Researcher: The target is a bacterial YdhG-like domain-containing protein: MIEEVNGYIENSTDNNKEVLNVLRALIYELVPSVNEQYKWSRPVYATEKDFCYLKTTKKAVTLGFFEFGKIKTNCHLIEGTGKTMRHIKIKNVEEIEKFDINKMIKEVLK

The starting binder is a nanobody: QVQLVESGGGLVQAGGSLRLSCAASGFTVPILEMAWYRQAPGKEREWVAAIFGRSGIIKYADSVKGRFTISRDNAKNTVYLQMNSLKPEDTAVYYCYVVARRSYWGQGTQVTVSA

This is the structural model for those sequences.
């Protein structure tokens, strides 16, 4: 866990802090060897390649996927216009389970 | 329901040691992270150490590396913080932090390190 990511989370609103912390812990659970980075003013997560990033907005956490096309689960919730990079907005911790985020992350890693 | 019970705090002289423990109970889903944070009076709460999920990967803040050791007993859902070579700047309330479906904070245990 790198200090820039710790600072990013601590500077967030209380609601966004909780979502960020749960997502971070979930990523480490699903990908124990994950490489956590701070790039483009946000947390970025990689195996051989970058696969997702976290970003706060005013009222939500954005979970971005570098290769969103691999995701089948709840893909209608994915927003954006990028060719390969798109994102999902997560407003509270309950949505992490509701949207089956763990499965979306597993799919992007295949 | 979910309970986090911290213990092991106290007063110790600089150079001394303390061992904190946090027993977690009431979880119905797997725990993703067990961690320690600390907060000195008038300062922001800061992260100290964490153990993640099944992997057991451990991370430390730079300020405590080499002095503190985090460990856990999975059978008891208990996380420990062995604090050696304590310094006055380690004086704080230490909080247990657990992440599962959501996050939970303990009530804190005071650690005071006198010069």
């Amino acid at each position: 866990m790198i200090e820039e990511v710790n600072g990013y989370i601590e500077n967030s609103t209380d609601n966004n802090k909780e979502v960020l912390n749960v997502l971070r812990a979930l990523i480490y659970e699903l990908v124990p060897s994950v490489n956590e980075q701070y790039k483009w003013s946000r947390p970025v997560y990689a195996t051989e390649k970058d696969f997702c990033y976290l970003k706060t907005t005013k009222k939500a956490v954005t979970l971005g996927f570098f290769e969103f096309g691999k995701i089948k689960t709840n893909c209608h919730l994915i927003e954006g216009t990028g060719k390969t990079m798109r994102h999902i907005k997560i407003k509270n911790v309950e949505e992490i389970e509701k949207f089956d985020i763990n499965k979306m992350i597993k799919e992007v890693l295949k | 329901q979910v309970q986090l019970v911290e213990s092991g705090g106290g007063l110790v002289q600089a150079g001394g040691s303390l061992r904190l423990s946090c027993a977690a109970s009431g979880f119905t889903v797997p725990i993703l992270e067990m961690a320690w944070y600390r907060q000195a009076p008038g300062k922001e709460r800061e992260w100290v150490a964490a153990i993640f999920g099944r992997s057991g990967i451990i991370k430390y803040a730079d300020s405590v590396k080499g002095r503190f050791t985090i460990s856990r007993d999975n059978a008891k859902n208990t996380v420990y913080l062995q604090m050696n070579s304590l310094k006055p700047e380690d004086t704080a309330v230490y909080y247990c932090y657990v992440v599962a479906r959501r996050s939970y904070w303990g009530q804190g245990t005071q650690v005071t390190v006198s010069a």

Where does it sit?

Modeller: On a largely helical face of the target, where Met1, Val22, Ala25, Tyr28 and Pro32 offer nonpolar surface and Glu18, Glu29 and Glu94 supply negative charge. Numbering is sequential along each chain, not by an antibody scheme. All structures and binding effects here come from computation rather than measurement.

Researcher: What does swapping the binder's Phe52 to Ala, in CDR2, do?

Modeller: The modelled interface deteriorates sharply. The ring rests against the target's Met1, Ala25 and Tyr28, and with alanine no reliable pose emerges. A methyl group probably cannot cover that patch.

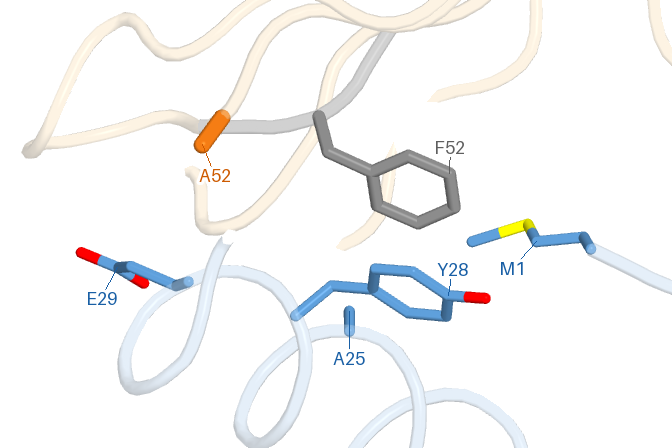
Phe52 to Ala, with the old side chain gray, the new one orange, and target Met1, Ala25, Tyr28 and Glu29 blue. In every panel, a dashed line is a polar contact in that particular model; the text counts only contacts that most of the models share.

Researcher: And Arg102 to Asn, in CDR3?

Modeller: That is predicted to destabilize the complex. Arginine forms salt bridges with target Glu18 and Glu94 and touches Val93. Asparagine only grazes Lys17 and Asn21 in a shifted pose, suggesting that charge and reach matter here.

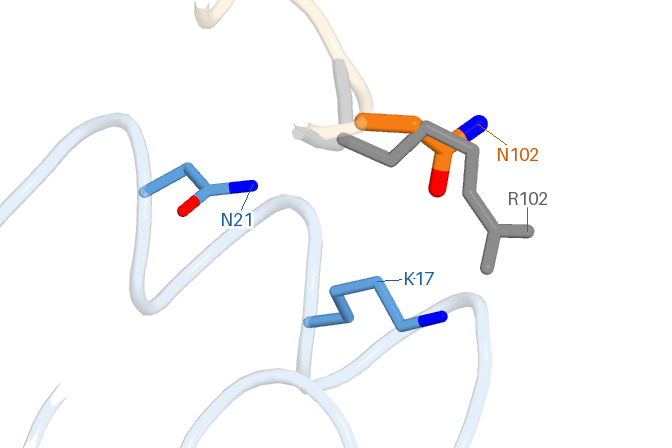
Arg102 to Asn near target Lys17 and Asn21, with the old binder laid onto the new pose.

Researcher: What about Gly53 to Leu, in CDR2?

Modeller: The modelled interface improves, making this candidate the reference for further swaps. Glycine hardly meets target Glu29, whereas leucine makes a backbone hydrogen bond to it. Binder Ser55 also gains hydrogen bonds to Glu29, although Arg54 loses its salt bridge. Replacing flexible glycine may steady the loop.

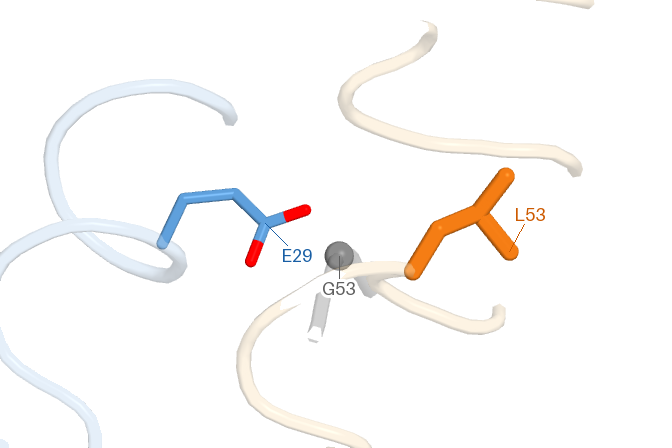
Gly53 to Leu beside target Glu29.

Researcher: How does Leu32 to Ile, in CDR1, fare?

Modeller: It is predicted to destabilize the complex. Isoleucine keeps leucine's contacts with target Ala25 and Glu29 but misses Leu26, and binder Leu53 loses its hydrogen bond. Branching nearer the backbone may fit this helix less well.

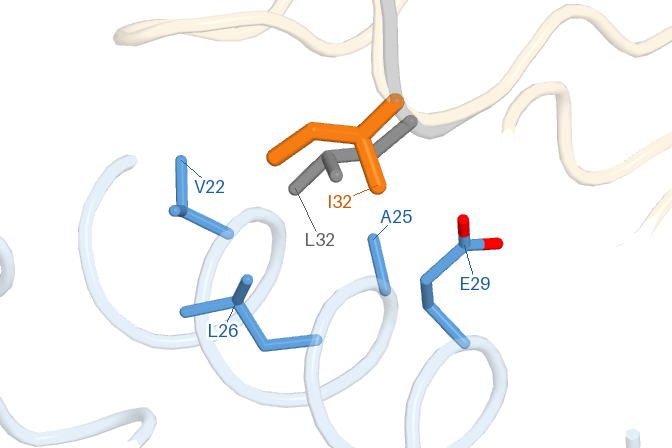
Leu32 to Ile with target Val22, Ala25, Leu26 and Glu29.

Researcher: And Tyr97 to Asn, in CDR3?

Modeller: The modelled interface deteriorates greatly. Tyrosine lies against target Asn21 and hydrogen-bonds to it. Asparagine, though also polar, holds no lasting contact, probably because it is too short.

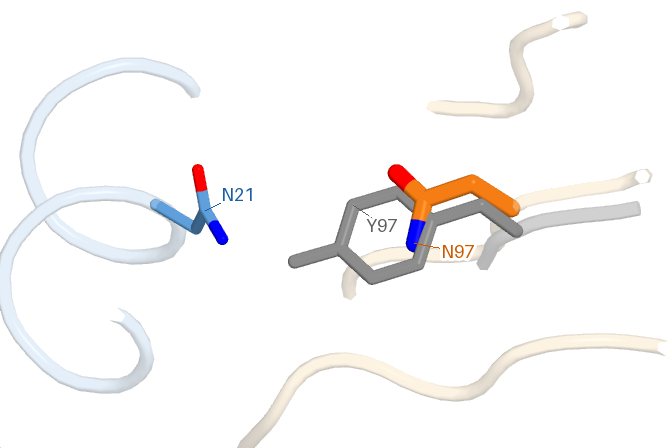
Tyr97 to Asn near target Asn21.

Researcher: What happens with Phe52 to Trp?

Modeller: This swap is predicted to destabilize the complex. Tryptophan hydrogen-bonds to the target's Ala25 backbone and still touches Tyr28 and Glu29, but gives up packing against Met1 and Ala25. Binder Leu53 also loses its hydrogen bond, so the larger ring may disturb the loop.

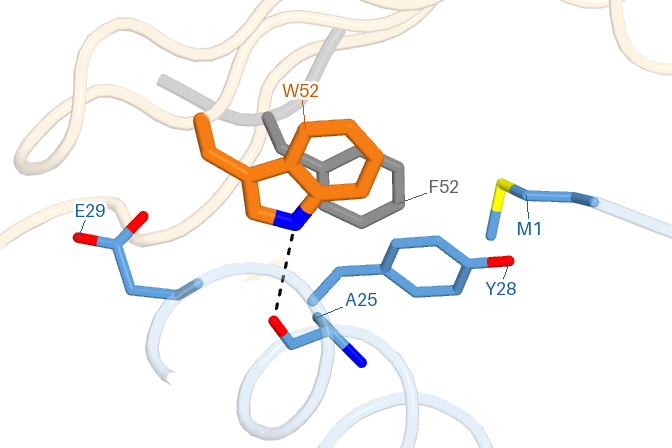
Phe52 to Trp with target Met1, Ala25, Tyr28 and Glu29.

Researcher: And Phe52 to Leu?

Modeller: The modelled interface deteriorates severely. Phenylalanine spans target Met1, Ala25, Tyr28 and Glu29, while the leucine candidate finds no dependable pose. Being hydrophobic is apparently not enough.

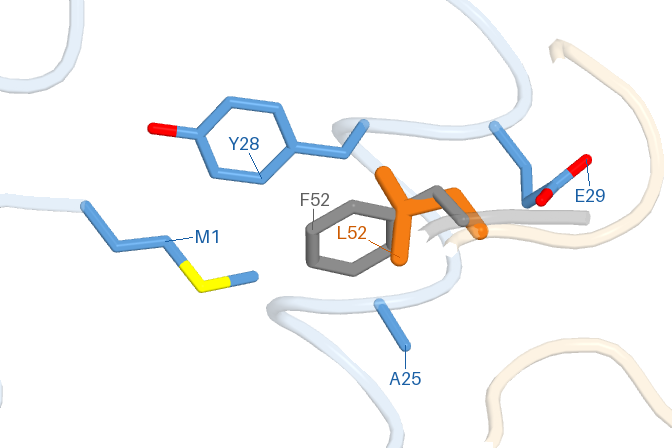
Phe52 to Leu with target Met1, Ala25, Tyr28 and Glu29.

Researcher: What does Val99 to Gln do in CDR3?

Modeller: It is predicted to destabilize the complex strongly. Valine sits against target Val22 and Ala25, and with glutamine the binder's placement becomes uncertain. A longer, polar side chain probably suits that small nonpolar spot poorly.

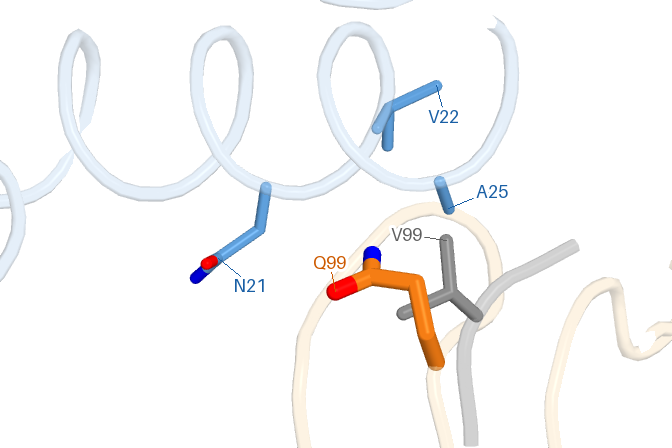
Val99 to Gln near target Asn21, Val22 and Ala25.

Researcher: How about Ile57 to Asn, in CDR2?

Modeller: The modelled interface improves, and Asn57 joins Leu53 in the reference. Isoleucine only touches target Pro32. Asparagine keeps that contact and hydrogen-bonds to the backbone of Tyr28 and Glu29, so its amide seems to suit exposed backbone. The pose also shifts: binder Glu33 reaches target Met1 and binder Tyr37 bonds to target Asn6, while Leu53's hydrogen bond is lost.

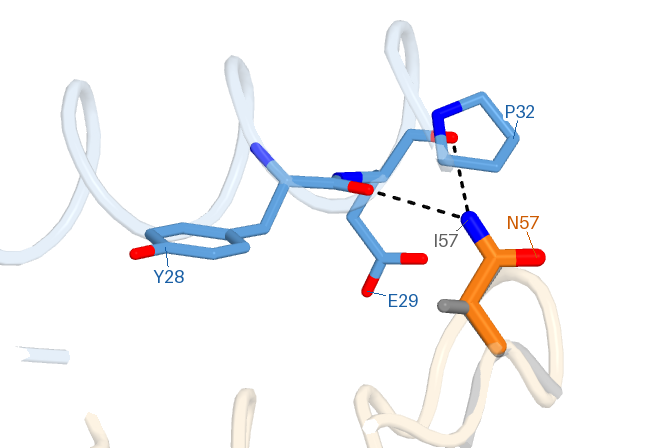
Ile57 to Asn with target Tyr28, Glu29 and Pro32, the old binder overlaid on the new pose.

Researcher: From there, Val99 to Ile?

Modeller: The modelled interface deteriorates markedly. Valine now touches target Asn21, and so does isoleucine, which explains little. Elsewhere, binder Asn57 loses its bond to target Tyr28, and binder Arg101 its salt bridge to target Glu18. Perhaps the added bulk nudges the binder.

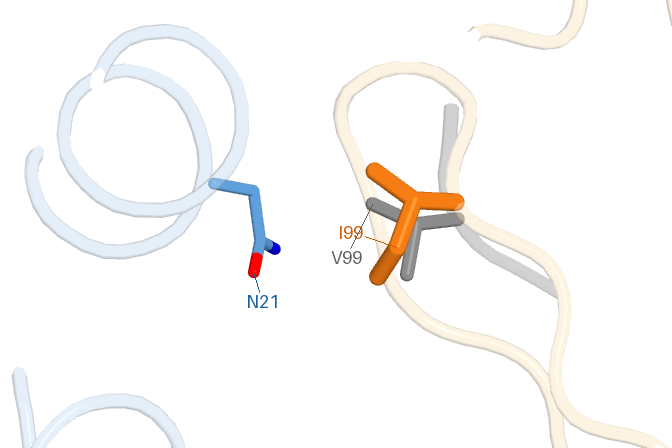
Val99 to Ile beside target Asn21.

Researcher: What does Phe52 to Ala do in this reference?

Modeller: Again it is predicted to destabilize the complex greatly. Packing across target Met1, Ala25, Tyr28 and Glu29 shrinks to a faint touch on Glu29, so the shifted pose seems to need the ring too.

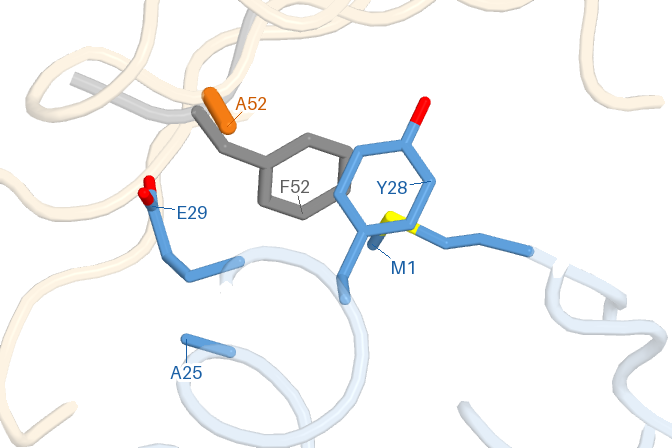
Phe52 to Ala near target Met1, Ala25, Tyr28 and Glu29.

Researcher: And Leu32 to Gln?

Modeller: The modelled interface deteriorates steeply. Leucine covers target Val22 and Ala25, but glutamine retains only Val22. Binder Phe52 also leaves Ala25, and Arg101 and Arg102 each lose a salt bridge. An amide is probably a poor match for this nonpolar surface.

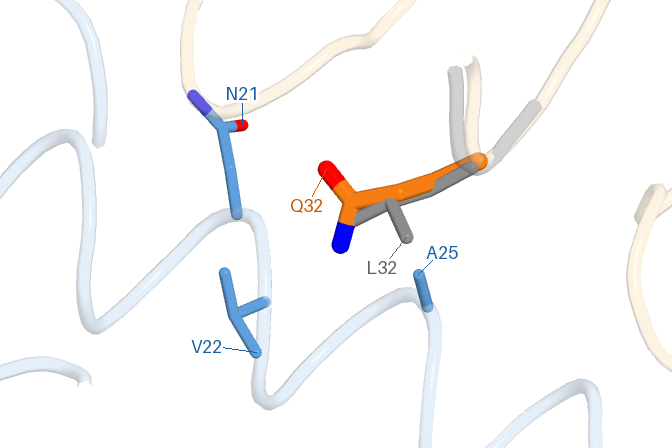
Leu32 to Gln with target Asn21, Val22 and Ala25.

Researcher: How does Arg102 to Asn fare in this reference?

Modeller: It is predicted to destabilize the complex, this time severely. Arginine now pairs with target Asp14 and Glu18, whereas asparagine merely brushes Glu18. In both poses, a long cation appears to suit the acidic neighbours.

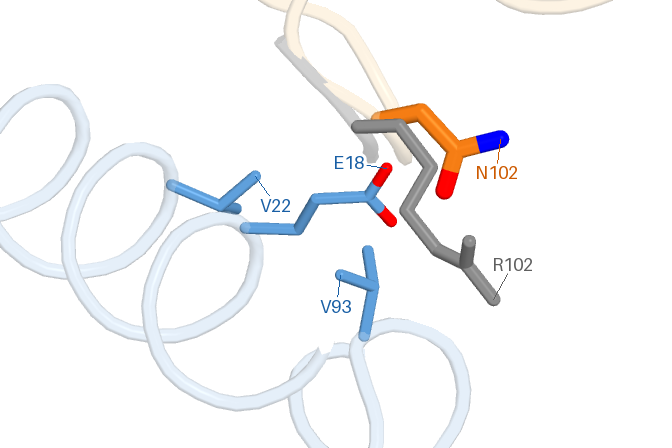
Arg102 to Asn with target Glu18, Val22 and Val93, the old binder superimposed on the new pose.

Researcher: And Phe52 to Leu here?

Modeller: The modelled interface deteriorates drastically. The ring's packing on target Met1, Ala25, Tyr28 and Glu29 once more gives way to an uncertain pose, suggesting that its flat shape matters.

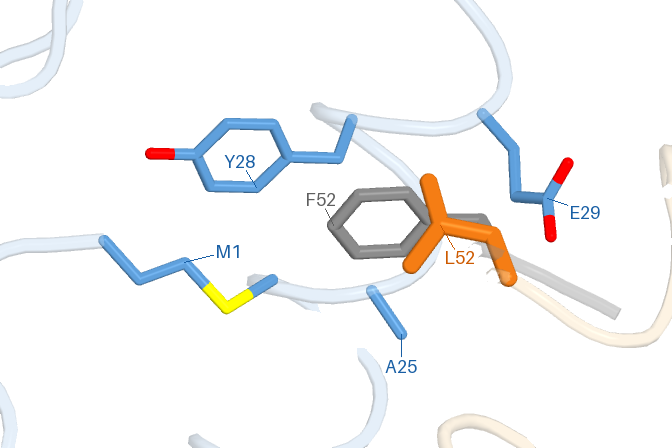
Phe52 to Leu near target Met1, Ala25, Tyr28 and Glu29.

Researcher: What about Ser103 to Thr, in CDR3?

Modeller: That is predicted to destabilize the complex. Serine hydrogen-bonds to target Glu10, while threonine lies against Glu18 and makes a backbone hydrogen bond to it. The pose moves, adding hydrogen bonds elsewhere but breaking binder contacts with target Met1, Asn6 and Val22. Those losses may outweigh the gains.

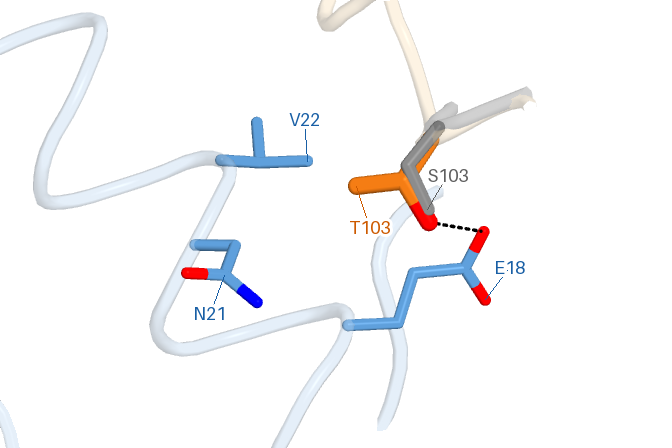
Ser103 to Thr with target Glu18, Asn21 and Val22, the old binder laid onto the new pose.

Researcher: And Lys59 to Phe, in CDR2?

Modeller: This swap is predicted to stabilize the complex and enters the reference. Lysine touches target Tyr28 and hydrogen-bonds to the backbone of Pro32 and Val34. Phenylalanine packs against all three, and burying nonpolar surface plausibly more than repays the lost bonds.

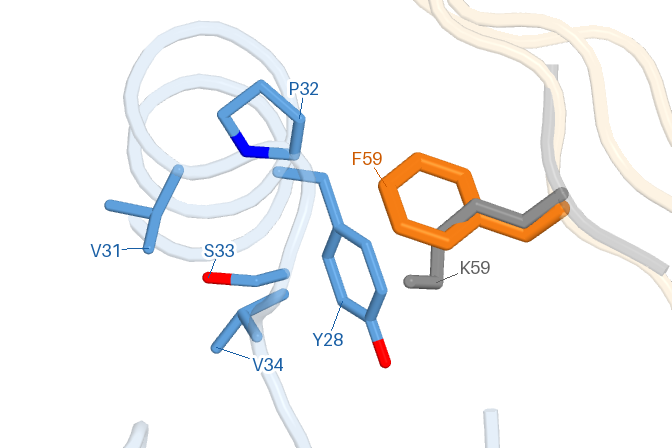
Lys59 to Phe with target Tyr28, Pro32 and Val34.

Researcher: What does Arg54 to Lys do in CDR2?

Modeller: The modelled interface is essentially unchanged, so the reference keeps arginine. Both residues lie against target Glu29. Arginine forms a salt bridge with it in this reference and lysine a backbone hydrogen bond, apparently an even trade.

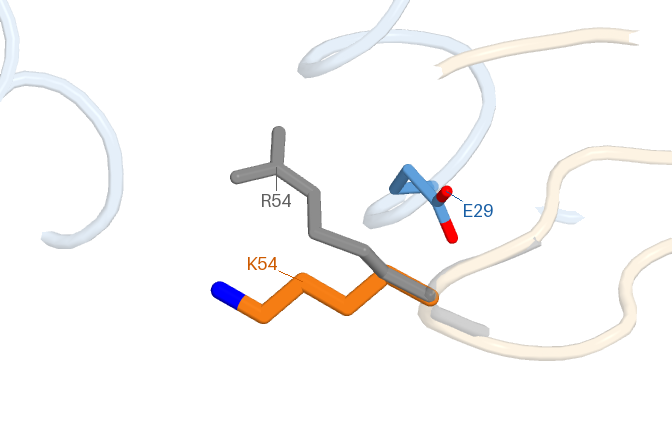
Arg54 to Lys beside target Glu29.

Researcher: Which candidate is best overall?

Modeller: The one combining Gly53 to Leu, Ile57 to Asn and Lys59 to Phe. Its modelled interface improves greatly on the start and is predicted with confidence: QVQLVESGGGLVQAGGSLRLSCAASGFTVPILEMAWYRQAPGKEREWVAAIFLRSGNIFYADSVKGRFTISRDNAKNTVYLQMNSLKPEDTAVYYCYVVARRSYWGQGTQVTVSA

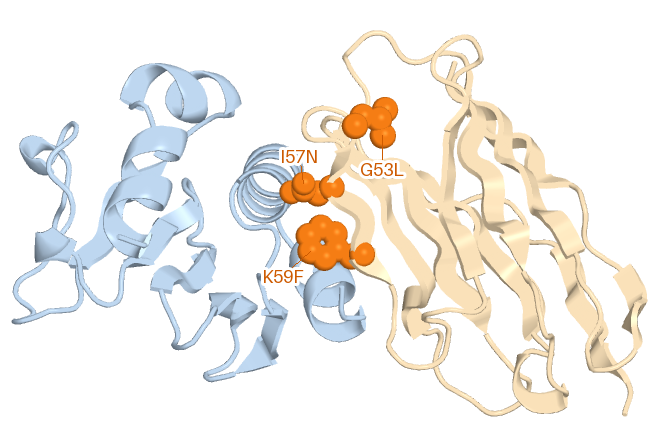
The final complex, with the target pale blue, the binder pale orange and side chains that differ from the start as orange spheres.

Researcher: So what does this target want from a binder?

Modeller: The predictions favor a closely fitted nonpolar centre, with binder Phe52 over target Met1, Ala25 and Tyr28, binder Leu32 on target Val22 and Ala25, and a compact Val99 beside target Asn21. In CDR2 they favor Leu53 over glycine, Asn57 for bonding to target backbone, and an aromatic Phe59 against target Tyr28, Pro32 and Val34. Position 54 accepts arginine or lysine.

Around that centre, binder Arg101 and Arg102 meet the target's acidic Asp14, Glu18 and Glu94, and framework Arg45 pairs with target Glu3, though of these arginines only Arg102 is tested by a swap. Binder Tyr97 is favored over asparagine in the earlier pose, but is not among the final contacts.

The predictions argue against resizing Phe52, reshaping Leu32 or making it polar, enlarging Val99 or Ser103, and replacing Arg102 with a short neutral residue. Even one added methyl group can make the modelled interface deteriorate.